Interviewer: What is the target?

Designer: A LexA family protein from Neokomagataea, possibly just one domain of it.

Interviewer: Here are the starting sequences.

Target: MTSYKGDRTTGFASPAAEACEGPVDLIAVLDLTRPQRYPMRVTGQSLESRGVRDGDIVIVDTALPLQAGRLVIACLNETLTLATVTRDQKGWWLQAATPGVPPRQLSSQEEIMLWGIVDGLVRLDP

Binder: MELLELIKILLEKLKKKKKKFKKKMKKIFKKKDKANDYFYDQFWQNFDEIFQEIMEKLEKKLN

Structure prediction before any mutation:
Amino acid sequence: MTSYKGDRTTGFASPAAEACEGPVDLIAVLDLTRPQRYPMRVTGQSLESRGVRDGDIVIVDTALPLQAGRLVIACLNETLTLATVTRDQKGWWLQAATPGVPPRQLSSQEEIMLWGIVDGLVRLDP
Amino acid sequence: MELLELIKILLEKLKKKKKKFKKKMKKIFKKKDKANDYFYDQFWQNFDEIFQEIMEKLEKKLN
Repeated sequence: MTSYKGDRTTGFASPAAEACEGPVDLIAVLDLTRPQRYPMRVTGQSLESRGVRDGDIVIVDTALPLQAGRLVIACLNETLTLATVTRDQKGWWLQAATPGVPPRQLSSQEEIMLWGIVDGLVRLDP
Repeated sequence: MELLELIKILLEKLKKKKKKFKKKMKKIFKKKDKANDYFYDQFWQNFDEIFQEIMEKLEKKLN
């Protein structure tokens, strides 16, 4: 079982996450059959304000272009984490959910690998 | 299209996706350090369990 760390985030709830309440959504499952879409299990409760609960499955898209305000999956220091991406005059930034972690600039010399953008939700057992 | 036929199509697509993904991820993670080996094992276990759970729920609808 894989879990994500550092999920204290503020930001926008995904429209798909708010729409996916209840049993298996066949449309969401069909979406997972697309080549660039992958499921990831969420652990922790820092994303409840975004409509994502502990145990939910988020749909990660590895081909979507980066968009400010989106929740992403990134590899930071060899650890997968959920983070919000933002943009300002200096470029793109990654704000991990973990408290006390400063924002990190994506174009800097830091070793950051973005794996994909969260773009959906599957909730198997409400 | 009937609901049962859609479910059969989804099951086939998920099985193919699981197989293709497993092959792709093995290649990617073989290039990484030992720390990434631990991450690969946890990531694959999570992925396999999720797909298995989804397919089981879909198979229940066929019966």

Where do they meet?

Designer: The binder's first helix lies against the target's helical stretch from L26 to T33. Its second covers the target's strand from Y38 to R41 and reaches L80, W115 and L124. All structures and binding outcomes here are computed predictions, not measurements. Each step is compared with the parent, the best design so far, and only improvements carry forward.

Interviewer: Do L10Q and F21L together gain affinity?

Designer: No, predicted affinity falls. In the parent, L10 rests on target L26, V29 and L30, and F21 on target Y38. The variant has no reliable pose, but a polar glutamine and a lost aromatic ring could each weaken that packing.

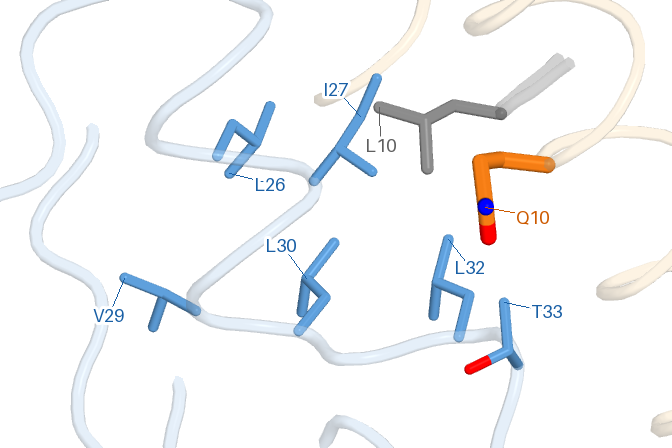
L10Q near target L26, V29 and L30, with the old side chain gray, the new one orange and target residues blue. Each close-up shows one of several predicted models, with close polar atoms joined by dashes; the text goes by what most predictions agree on, which may be fewer bonds.

Interviewer: What is the expected outcome of A35I with F47M?

Designer: Likely improved, so both are kept. Loop residue 35 goes from no steady contact to grazing target W115, while M47 keeps the phenylalanine's partners, target Y38 and P39. Extra hydrophobic reach or a more flexible fit may help.

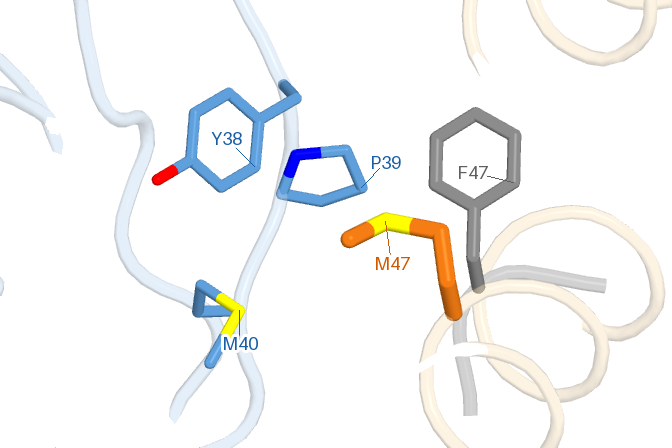
F47M beside target Y38, P39 and M40.

Interviewer: Would L10R with I50V be a step backward?

Designer: Yes, predicted binding worsens, and the pose is uncertain. Arginine brings charge to the hydrophobic patch L10 occupied, while valine trims a side chain lying on target P39, M40, R41 and I57. I suspect the charge, but cannot separate the two.

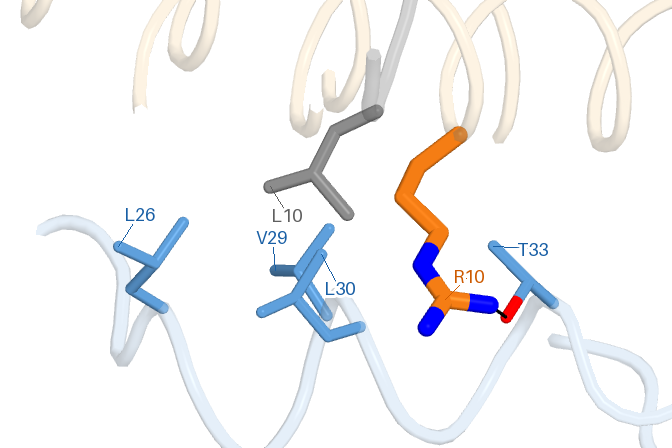
L10R near target L26, V29 and L30.

Interviewer: Do K34R and F51R give the target a stronger partner?

Designer: No, a far weaker one is predicted, without a trustworthy pose. K34 only brushes target E78, and arginine preserves its charge. Replacing F51's ring on target P39 with a charged group seems the likelier cost.

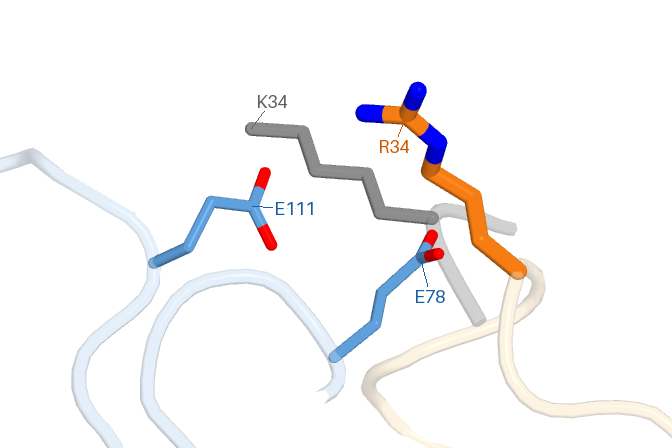
K34R near target E78 and E111.

Interviewer: True or false: L10Y with M47L boosts affinity.

Designer: False; predicted affinity drops sharply. The parent has L10 on the target's helix and M47 on target Y38 and P39. A bulkier ring or a branched leucine might fit badly, but no dependable pose shows which.

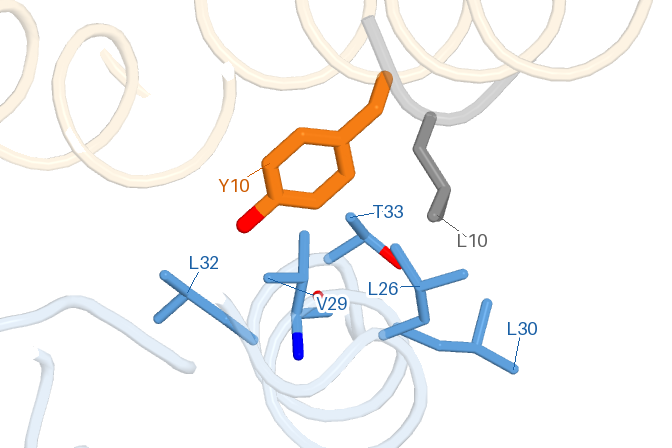
L10Y, with the variant laid onto the earlier design's pose, near target L26, V29 and L30.

Interviewer: Is the combination K13F, K57A and K61E a gain?

Designer: No, it reduces predicted affinity. Position 13 still sits on target T33, and 61 remains marginal. A57 keeps target V24 but lets go of target L124, and binder L14 slips off the target's helix. Losing the lysine's long reach may matter.

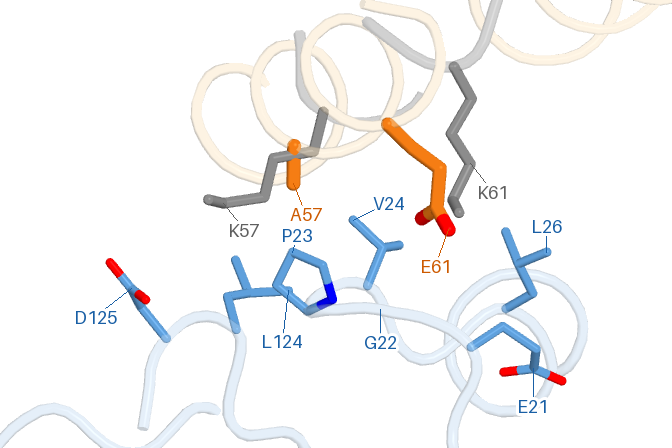
K57A and K61E near target V24, L124 and D125.

Interviewer: How should I28E with I50A compare with the parent?

Designer: Likely better, and both carry forward. E28 still touches target W115, and alanine retains all the isoleucine's partners: target P39, M40, R41 and I57. Binder Q42 gains a hydrogen bond to the backbone of target L80. Perhaps a smaller residue lets the helix settle closer, though neither change is isolated.

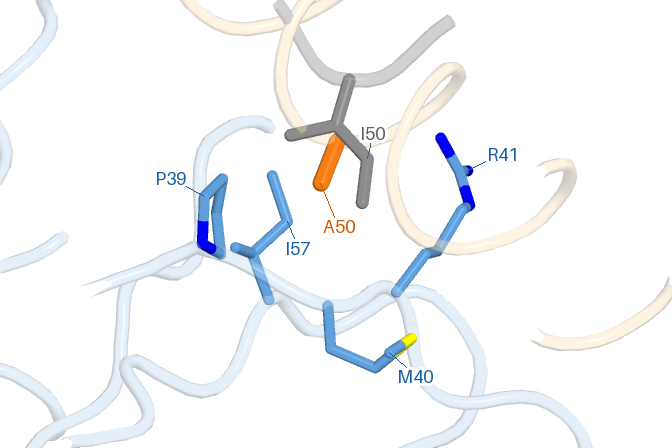
I50A against target P39, M40, R41 and I57.

Interviewer: Would L14M, F39N and E49W set the binder back?

Designer: Yes, predicted binding worsens. M14 keeps its contacts, and W49 adds target I57 to R41. N39 forms hydrogen bonds with target T79 and the E78 backbone, but abandons target C75, L80 and W115. Those bonds apparently cannot repay the lost hydrophobic packing.

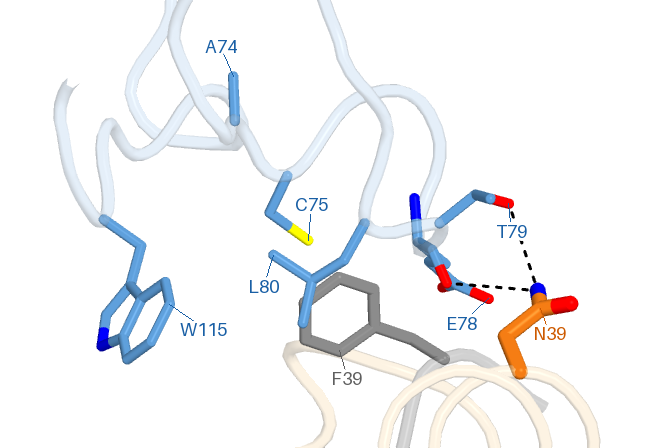
F39N among target C75, E78, T79, L80 and W115.

Interviewer: Do F21E, A50Q and E53D make a stronger partner?

Designer: No, a much weaker one in the model, with no settled pose. Plausibly all three hurt: glutamate removes the ring on target Y38, glutamine puts polar bulk into alanine's place, and aspartate shortens the side chain forming a salt bridge with target R41.

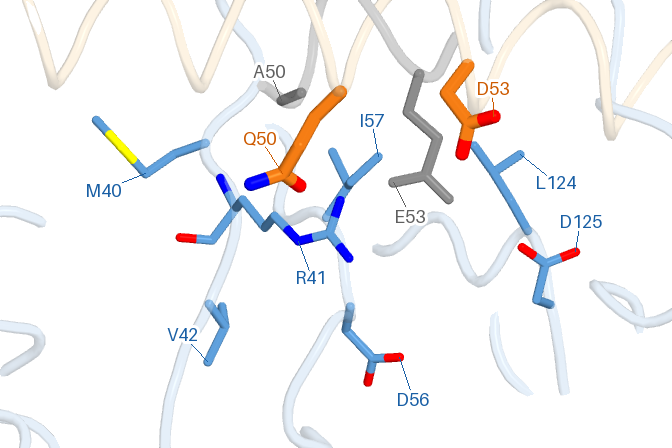
A50Q and E53D, with the variant laid onto the earlier design's pose, near target M40, R41 and I57.

Interviewer: True or false: Y38L, F39I and E49L raise affinity.

Designer: False; predicted affinity stays about level, so the parent remains. Binder Y38 had little contact to lose, and L49 still lies against target R41. Like phenylalanine, I39 covers target C75, L80 and W115, which suggests this patch can do without an aromatic ring.

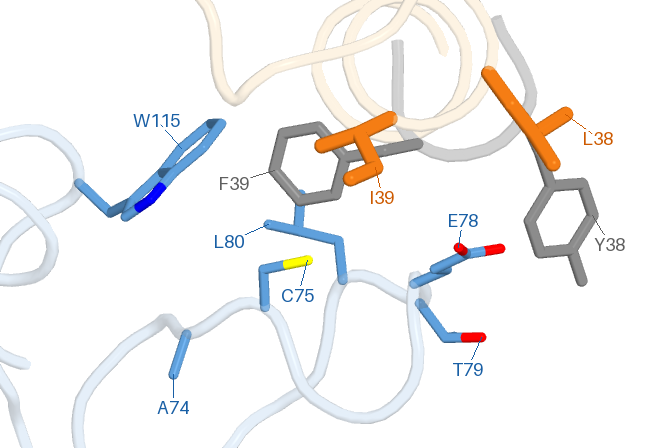
F39I and Y38L near target C75, E78, L80 and W115.

Interviewer: Do K13F, M25Y and K61M gain affinity?

Designer: Yes, predicted affinity improves, giving a new parent. F13 stays on target T33, Y25 replaces methionine against target W115, and M61 gives up a faint contact. Aromatic packing on the tryptophan is a possible reason. K13F also appeared in a losing step, so its own effect is unclear.

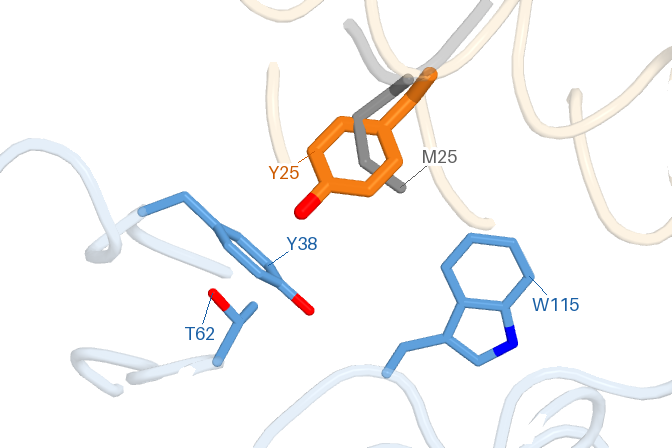
M25Y near target Y38, T62 and W115.

Interviewer: What do you expect from L10Y with F29L?

Designer: Binding is likely comparable, and neither is kept. Position 10 shifts from target L30 to I27, while 29 has no steady contact either way. Tyrosine can evidently fit here, so its earlier showing may reflect M47L or the different parent.

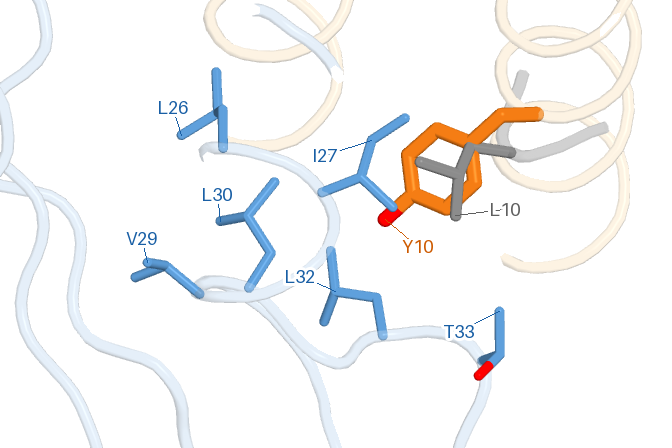
L10Y near target L26, I27 and L30.

Interviewer: Would L6V, F13L and F39Y be a step backward?

Designer: Yes, predicted binding declines. V6 loses a slight touch on target L30, and L13 holds target T33. Y39 retains only target T79, leaving C75, E78, L80 and W115. Its hydroxyl may be awkward to bury there.

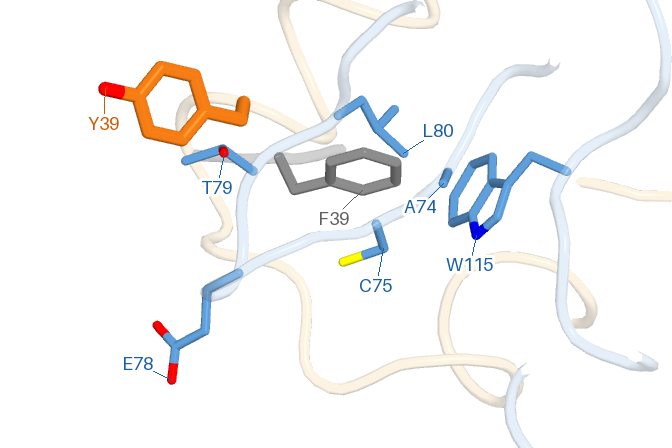
F39Y near target C75, T79, L80 and W115.

Interviewer: Does the target get a stronger partner from F21Y and F51S?

Designer: No, a far weaker one is expected. Y21 stays on target Y38, trading R37 for P35, but S51 scarcely reaches target P39. As with arginine earlier, losing the hydrophobic cover over that proline looks costly.

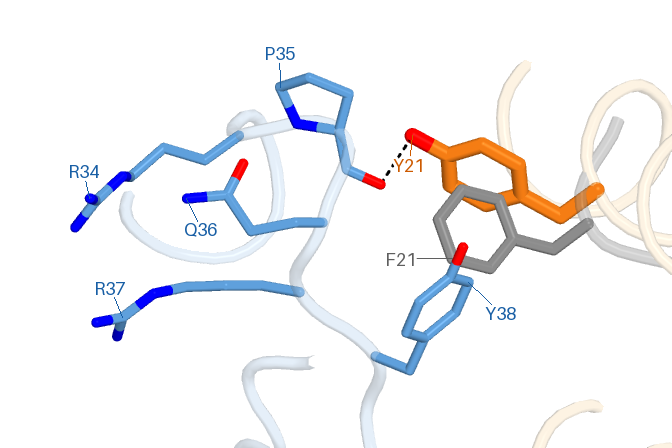
F21Y near target P35, R37 and Y38.

Interviewer: True or false: K32A with W44I boosts affinity.

Designer: False; predicted affinity holds roughly steady, and the parent stands. Alanine loses the lysine's packing on target I112 and W115, while position 44 stays out of contact. That loop contact seems dispensable.

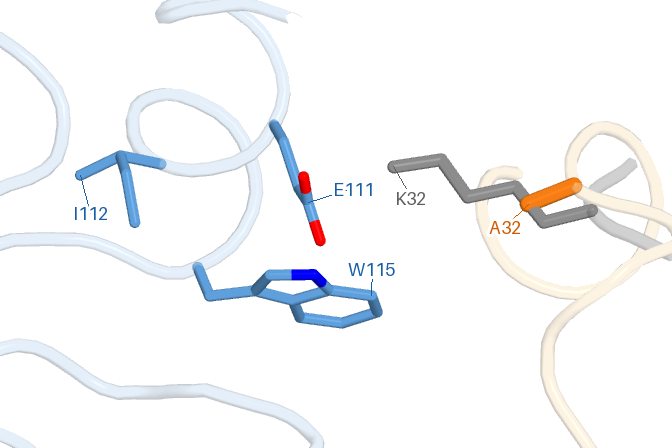
K32A near target E111, I112 and W115.

Interviewer: Are F43V and A50R a gain?

Designer: No, they greatly reduce predicted affinity and leave the pose unresolved. Valine is probably too short to span target Y38, M40 and W115 as F43 does. Arginine would crowd position 50 and bring positive charge beside target R41.

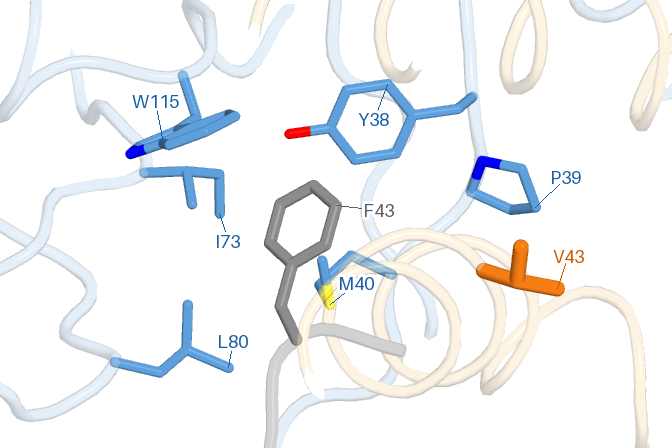
F43V, with the variant laid onto the earlier design's pose, near target Y38, M40 and W115.

Interviewer: What is the forecast for F39Y with E53K?

Designer: Binding is likely impaired. Y39 again keeps only target T79. K53 still lies against target R41, but a salt bridge becomes a meeting of like charges. Both changes could contribute.

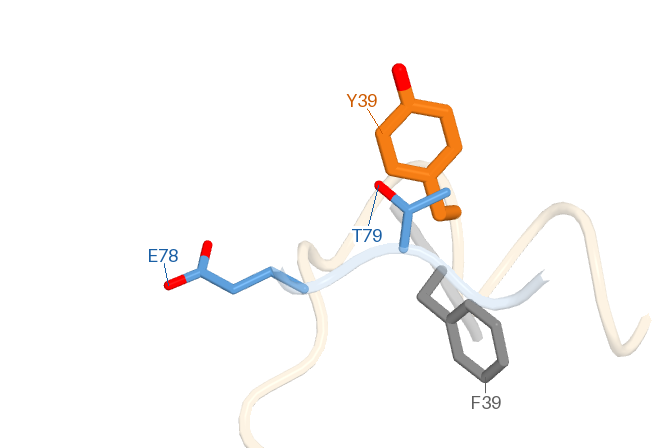
F39Y, with the old binder laid onto the new pose, near target E78 and T79.

Interviewer: Would L10F, E28P and F39L move the binder backward?

Designer: Yes, predicted binding is far worse. F10 moves from target L30 to I27, as tyrosine did, L39 keeps most of its patch, and P28 loses a weak touch on target W115. These contacts hardly explain so large a drop; proline may disrupt the first helix.

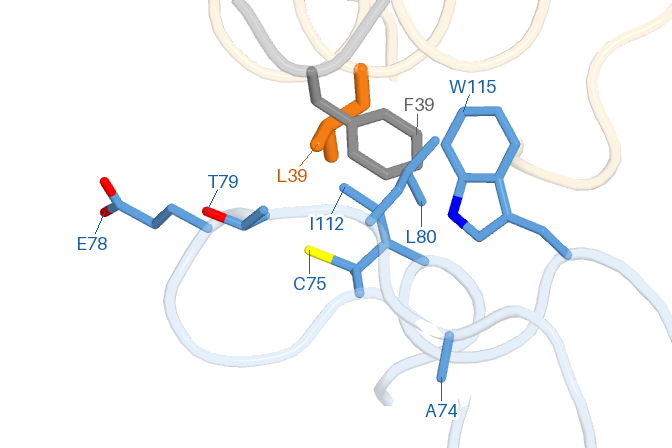
F39L among target C75, T79, L80 and W115.

Interviewer: Do F39Q and L58I make a stronger partner?

Designer: No, a much weaker one is predicted. Position 58 remains at the fringe, near target V29. Q39 holds only target T79, so a polar side chain again leaves the hydrophobic patch, which probably drives the loss.

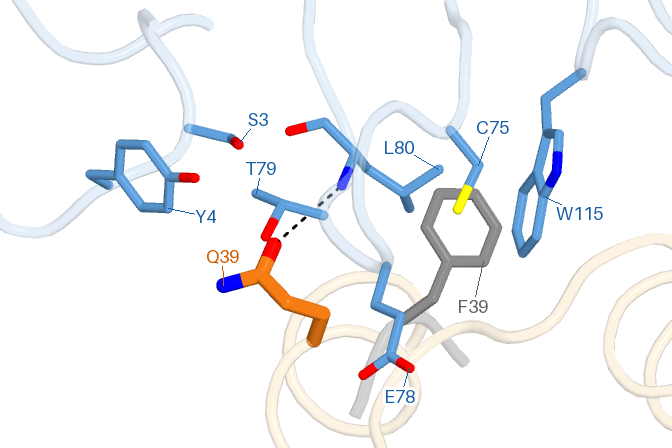
F39Q near target C75, T79, L80 and W115.

Interviewer: Which design is best overall?

Designer: The parent carrying K13F, M25Y, I28E, A35I, F47M, I50A and K61M. It is predicted to bind far better than the start, with a confidently modelled interface.

Final binder: MELLELIKILLEFLKKKKKKFKKKYKKEFKKKDKINDYFYDQFWQNMDEAFQEIMEKLEKMLN

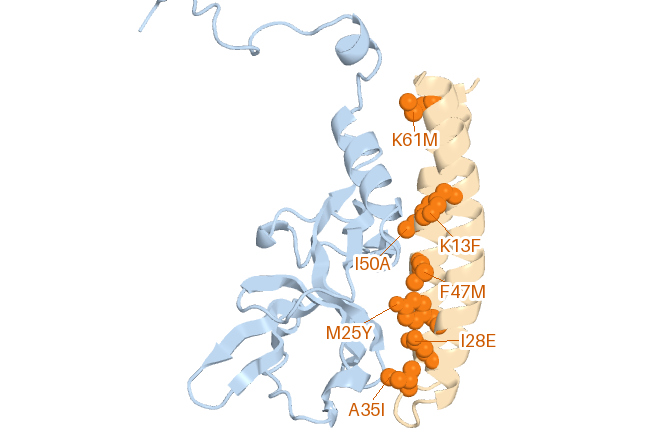
The final complex, with the target pale blue, the binder pale orange and side chains that differ from the start as orange spheres.

Interviewer: What does this target want from a binder?

Designer: The changes came in groups, so single positions are inferences, but the predictions favor hydrophobic packing along the second helix. That means phenylalanine or isoleucine at 39 for target C75, L80 and W115, F43 across target Y38, M40 and W115, M47 on target Y38, and F51 over target P39. Between them, position 50 appears best as a small alanine, and E53 supplies the opposite charge to target R41. K57 reaches target L124 and D125.

On the first helix and loop, the predictions favor leucine or possibly tyrosine at 10, F21 on target Y38, and Y25 and I35 around target W115. They disfavor polar groups at 39 and 51, even tyrosine's hydroxyl at 39, along with glutamine or arginine at 10 and 50, positive charge at 53, and proline within the first helix.